# Side-chain replacements in a minibinder against a bacterial L,D-transpeptidase domain

The target was a bacterial protein containing an L,D-transpeptidase (L,D-TPase) catalytic domain, and the starting design was a 75-residue minibinder.

Target sequence: MLDLVASLVVDLSDQKLTVYNSNHDVVRVIPVSTGKASTPTPIFDTKVFTKYRAVTLRGRTYTVPGVPYTMCVSANEAICMHAAPWQENAGKAFGVPRSNGCVRMPLAHARWLFENTPKGTPVSIQA

Starting design: NELSEEEKEYRKKMNKLMLMGMKEMKKQIKDLGNPSKQDLENYSDMMKEIADFILARKDLASKEILKELKDILFN

This is the structural model for those sequences.
């Protein structure tokens, strides 16, 4: 049986997320915005731990309510992948680092990925 | 394409949510008591991002929203 989404690779250099199916074919390439140099997204191999259709993302000095299609890739939920409608709706392009560490993507891509990516899906964040 | 009435209403709702987030972030930075340089930079960057979001479609922000935004940024 073919799994449409079997693994995800985030390329920090290219600012893209590549979706692979269970045959190792590329299904989709998504432009992303990962952590700025001052707040980098860590390089590590992980998995999708938790999924939230909408969630408040909260850190030491930020609170962003109503963040859609969030999938956290660290057990402590410090690193998540999600839509960033505030970025998108302000006309700020994906494909460049902008975040405090999370992986931001366009809303339509975030929805598709959320709907098709099970918990436990391997995620590799690479240079 | 022009924004639909649904898209306009969603944007107006999002403006309210973003202002609530800004108010909470202002409280968070105050409650830290002695924030680091990195804490202040993160705070400032996110405040600017949200302000830019609201101001990108000023025509969809009510007088009350714009007044509240100014109050948050300058008080």

All structures and binding outcomes here were predicted computationally, and none was measured.

The binder met the target with two helices. On helix 1, L17, E24, M25 and I29 lay along the target's T61–P65 stretch, and Q28 hydrogen-bonded to target T63 and the G59 backbone. On helix 2, D39, D45, E49 and D52 formed salt bridges with target R60, K36, R104 and K92, respectively. Binder M46 rested on target V64, and F53 on target W86 and N89. Each step was compared with the baseline, the best design up to that point.

## 1. L17→V, M18→Y and M25→L

Combining L17→V, M18→Y and M25→L sharply reduced predicted binding. L17 had rested on target P65 and M25 on target Y62 and T63, while M18 grazed target V64, P65 and W86. The variant could not be placed reliably, and no single replacement could be blamed.

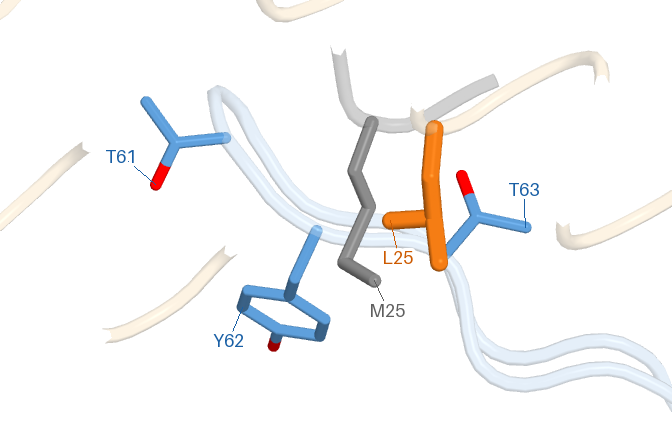
Binder M25→L beside target T61, Y62 and T63, with the old side chain gray, the new one orange and target residues blue. These views use one predicted model apiece and draw its polar contacts as dashes; the discussion ignores those that don't recur across predictions.

## 2. N42→D

With N42→D, computed binding went up, and the variant became the baseline. On helix 2, N42 had only skimmed target T39, T61 and N100, and the aspartate sat just as loosely near target K36, S38, T39 and T61. Attraction to the lysine may have helped in this background, although no salt bridge formed.

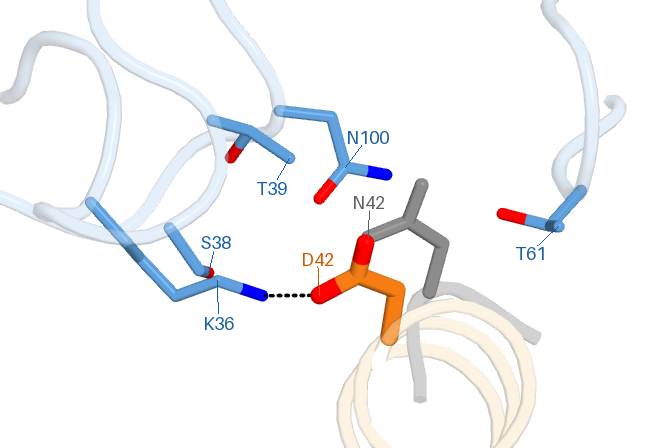
Binder N42→D with target K36, S38, T39, T61 and N100.

## 3. D39→Y

The D39→Y variant ranked far lower. The aspartate had lain against target R60 and T61, pairing with the arginine's charge, whereas the tyrosine variant had no dependable bound arrangement. Trading that salt bridge for a bulky neutral ring was the likely cause.

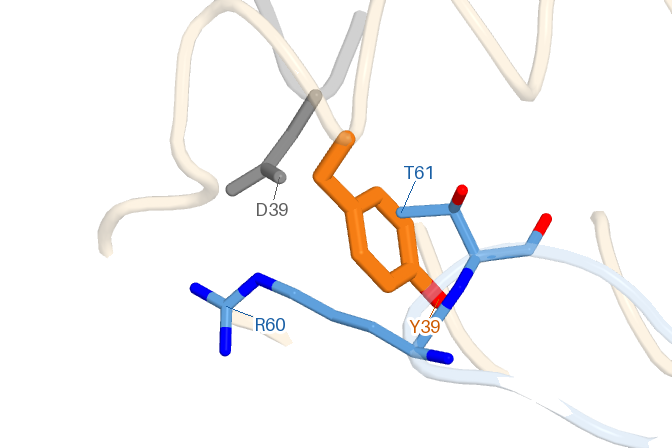
Binder D39→Y, overlaid on the earlier design's pose, with target R60 and T61.

## 4. D45→Q

D45→Q was predicted to destabilize the complex. Glutamine still touched target K36 and added a hydrogen bond to the target's R98 backbone, but the salt bridge was gone, as was that between binder E24 and target R58. The new neutral contacts apparently could not make up for the charge pairs.

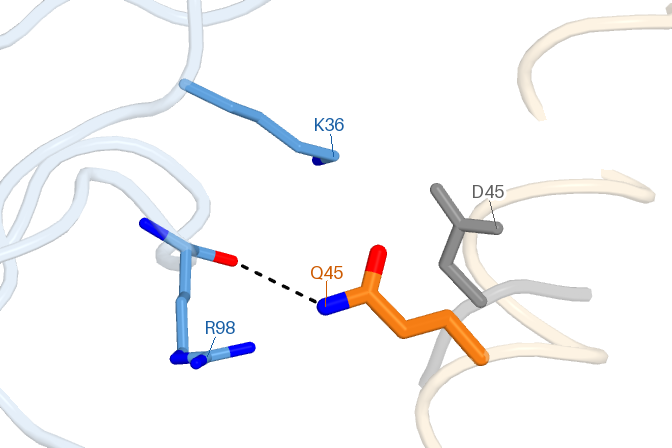
Binder D45→Q with target K36 and R98.

## 5. M18→I

Computed binding went down with M18→I. In the baseline this helix 1 methionine leaned on target V64, but isoleucine only brushed target P65. The shorter, β-branched side chain probably lacked the reach to cover the strand.

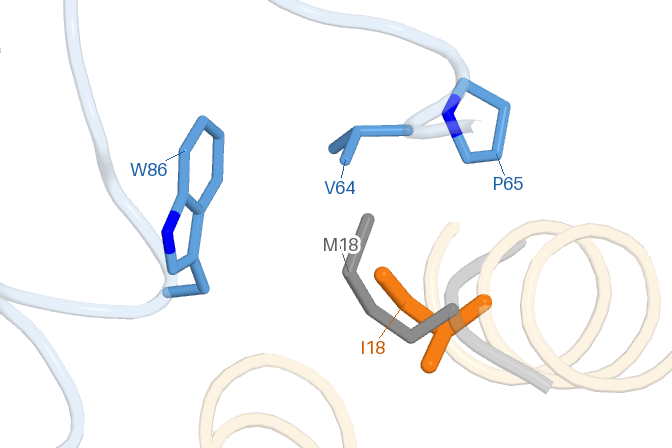
Binder M18→I with target V64, P65 and W86.

## 6. Q38→D

The Q38→D variant was predicted to bind worse. A faint contact from helix 2 to target S38 disappeared, and binder M46 came off target Y62. These small changes did not clearly explain the result.

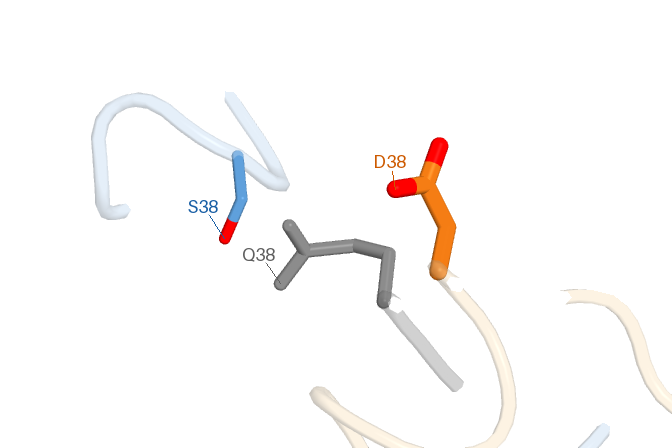
Binder Q38→D with target S38.

## 7. R57→N

R57→N improved predicted binding and was carried forward alongside D42. The arginine on helix 2 had found no lasting partner, whereas asparagine hydrogen-bonded to the backbone of target N89. Binder R11 also gained a hydrogen bond to that residue, suggesting that the short amide let both helices engage this helical part of the target.

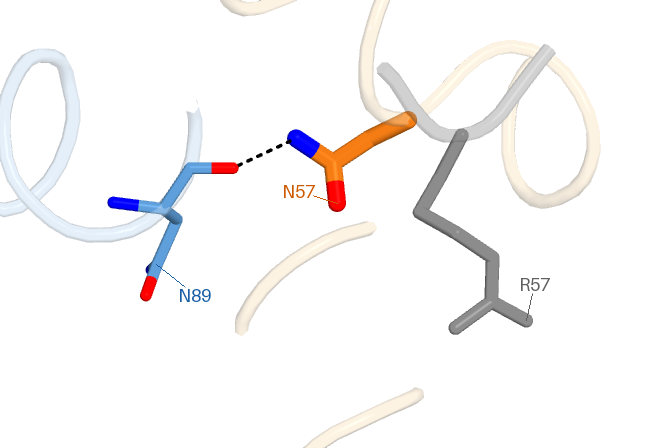
Binder R57→N with target N89.

## 8. E49→D

The replacement E49→D sent computed binding steeply down. Both acids lay against target W86, but aspartate paired with target K92 in place of R104, and binder R11 lost its hold on target N89. Charge alone seemed insufficient: glutamate's extra methylene was probably needed to reach the target arginine.

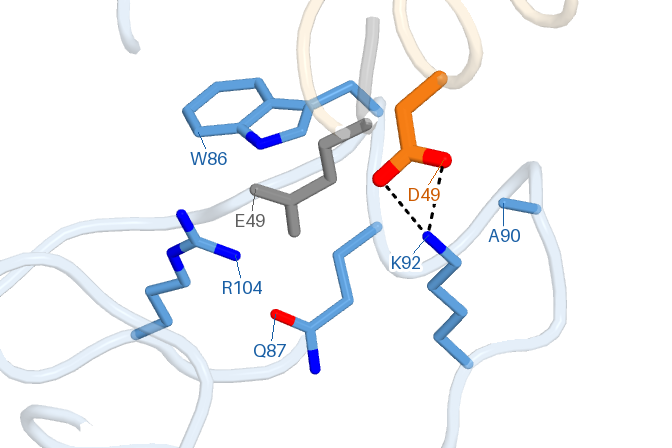
Binder E49→D with target W86, K92 and R104.

## 9. E49→T, D52→R and F53→V

A variant carrying E49→T, D52→R and F53→V ranked far below the baseline and yielded no trustworthy pose. It lacked the acids that had paired with target R104 and K92, and the ring that had covered target W86 and N89. The new arginine might also have repelled target K92, but these effects could not be separated.

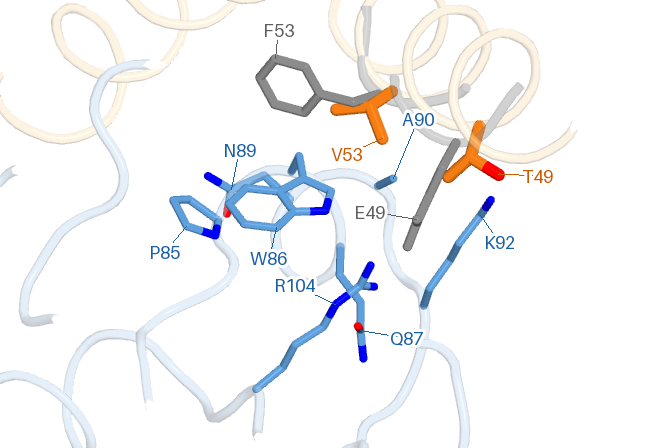
Binder E49→T and F53→V, overlaid on the earlier design's pose, with target W86, N89, K92 and R104.

## 10. L32→K, E49→H and F53→S

Together, L32→K, E49→H and F53→S were predicted to destabilize the complex severely, leaving the binder's placement uncertain. The original partners of target W86 and R104 were again removed, and a positive charge replaced the leucine that had touched target R60. Any of the three could have contributed.

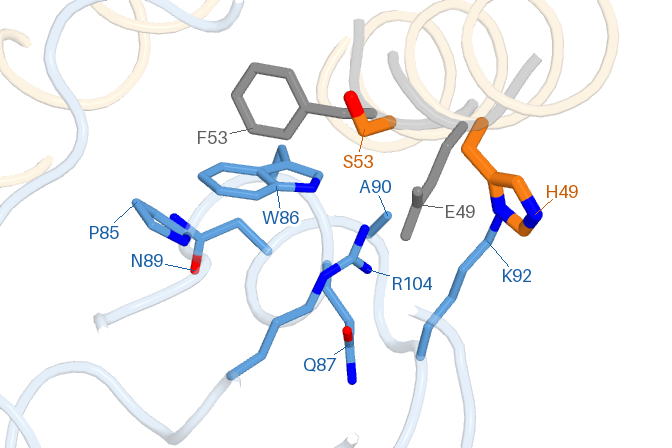
Binder F53→S and E49→H, overlaid on the earlier design's pose, with target W86, N89 and R104.

## 11. L17→F, D39→Y and I50→L

Predicted binding was greatly reduced by L17→F, D39→Y and I50→L. F17 spread from target P65 to G66, and L50 newly reached target W86. Y39 stayed against target R60 and T61 but exchanged the salt bridge for a backbone hydrogen bond, while binder Q28 lost its bond to target G59. Step 3 made the tyrosine the main suspect, without clearing the other two.

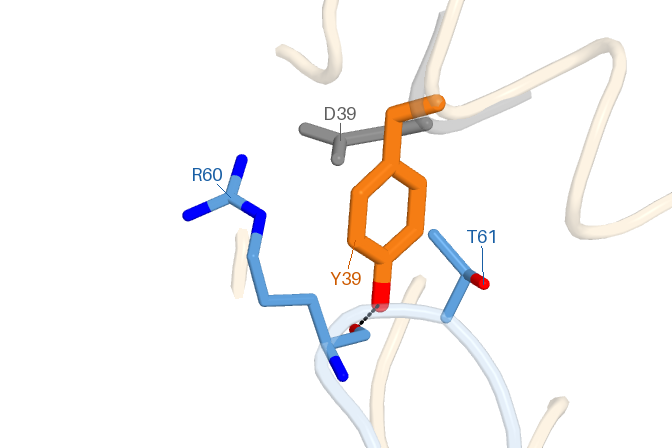
Binder D39→Y with target R60 and T61.

## 12. M25→S

M25→S left predicted binding essentially unchanged and was not kept. Serine preserved the contact with target Y62 and replaced packing against target T63 with a hydrogen bond to its backbone. That bond, with added contacts from binder Q28, may have offset the lost nonpolar surface.

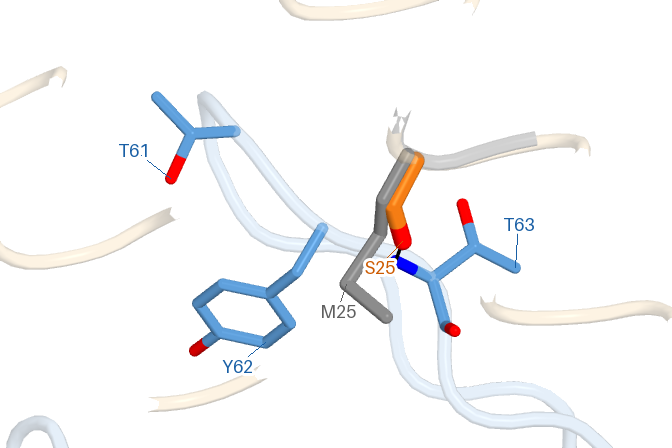
Binder M25→S with target T61, Y62 and T63.

## 13. L32→F

With L32→F, the design was predicted to bind far worse. Like leucine, the helix 1 phenylalanine lay against target R60, but binder D39 lost its packing on that arginine and binder M46 left target Y62. The larger ring may have disturbed the fit around this loop.

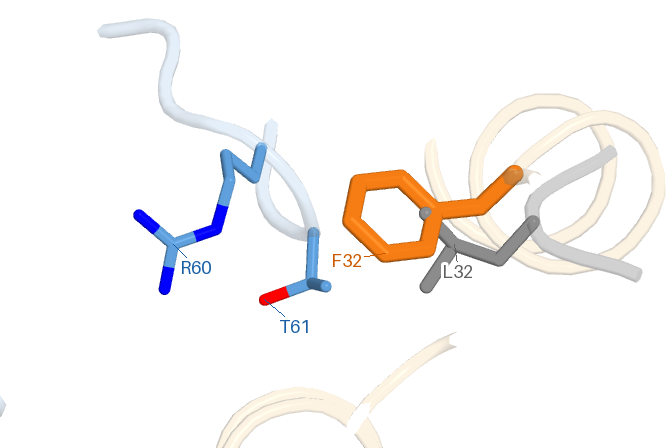
Binder L32→F with target R60 and T61.

## 14. D42→N

The reversal D42→N ranked about level with the baseline, so aspartate stayed. Either residue made only glancing contact around target T39 and T61. The advantage seen in step 2 was not evident now that binder N57 was present, and the contacts did not show why.

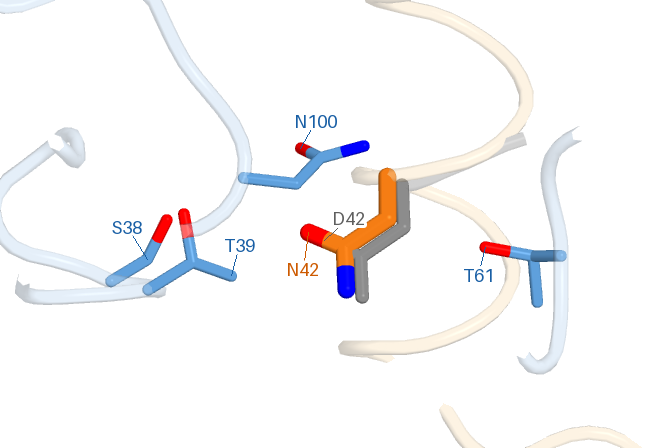
Binder D42→N with target S38, T39, T61 and N100.

## 15. M14→F

Computed binding held roughly steady with M14→F, and the baseline was retained. On helix 1, methionine had touched target P85, and phenylalanine reached target W86 as well. Aromatic rings generally suit proline and tryptophan surfaces, but here the added contact brought no clear gain.

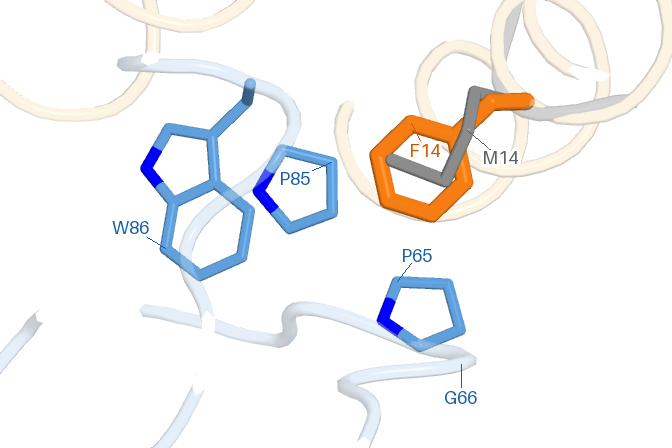
Binder M14→F with target P65, G66, P85 and W86.

## 16. I50→Y

I50→Y ranked much lower. Isoleucine on helix 2 had made no persistent target contact, whereas tyrosine reached target W86 and hydrogen-bonded to the target's T63 backbone. However, binder M18 and M46 both lost target V64, suggesting that the ring displaced more useful packing.

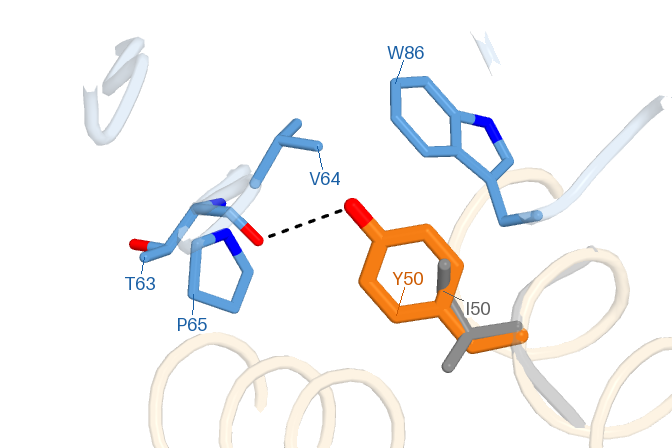
Binder I50→Y with target T63, V64, P65 and W86.

## 17. M14→F, N15→I and D42→N

The combination of M14→F, N15→I and D42→N was predicted to stabilize the complex and became the baseline. F14 again covered target P85 and W86, N42 remained peripheral, and neither residue at position 15 held a target contact. M14→F and D42→N had each been neutral alone, so the gain could have come from I15 or from the combination. Isoleucine might have steadied helix 1, but the contacts offered no clear explanation.

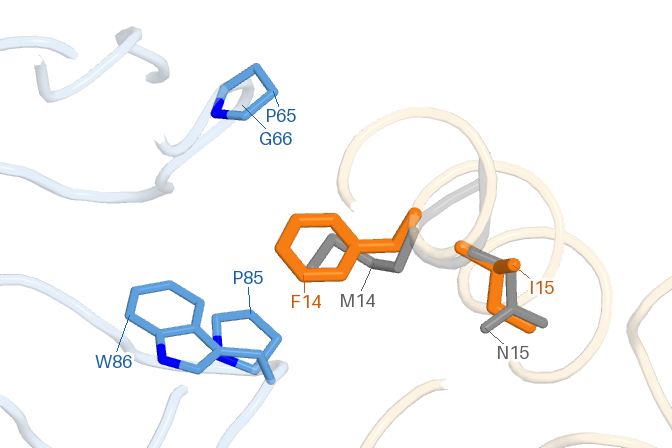
Binder M14→F and N15→I with target P65, G66, P85 and W86.

## The final design and the target's preferences

The best design came from step 17 and ranked far higher than the start. It carried M14→F, N15→I and R57→N, with position 42 back to asparagine, and its interface was predicted with confidence.

Final design: NELSEEEKEYRKKFIKLMLMGMKEMKKQIKDLGNPSKQDLENYSDMMKEIADFILANKDLASKEILKELKDILFN

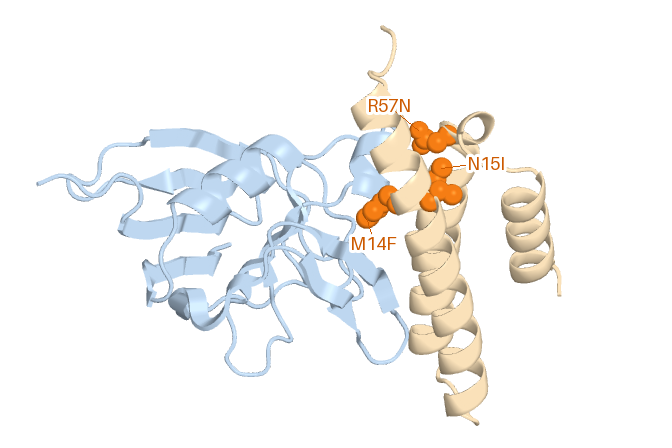
The final complex, with the target pale blue, the binder pale orange and side chains that differ from the start as orange spheres.

The predictions favored an acidic helix 2 facing the target's basic residues. Single replacements supported D39 for target R60, D45 for target K36, and the full length of E49 for target R104. Binder D52, paired with target K92, and F53, on target W86, were changed only in groups, so their individual importance was less certain. A short amide at position 57 was preferred beside target N89.

Along the target's R60–P65 stretch, the predictions favored a long, flexible methionine at binder position 18 and a moderately sized leucine at 32, with L17 and the hydrogen-bonding Q28 retained. Position 25 tolerated serine, 14 took methionine or phenylalanine, and 42 took asparagine or aspartate. The changes to avoid were neutralizing D39 or D45, shortening E49, introducing aspartate at 38, and placing aromatic rings at 32, 39 or 50, even where they offered new contacts.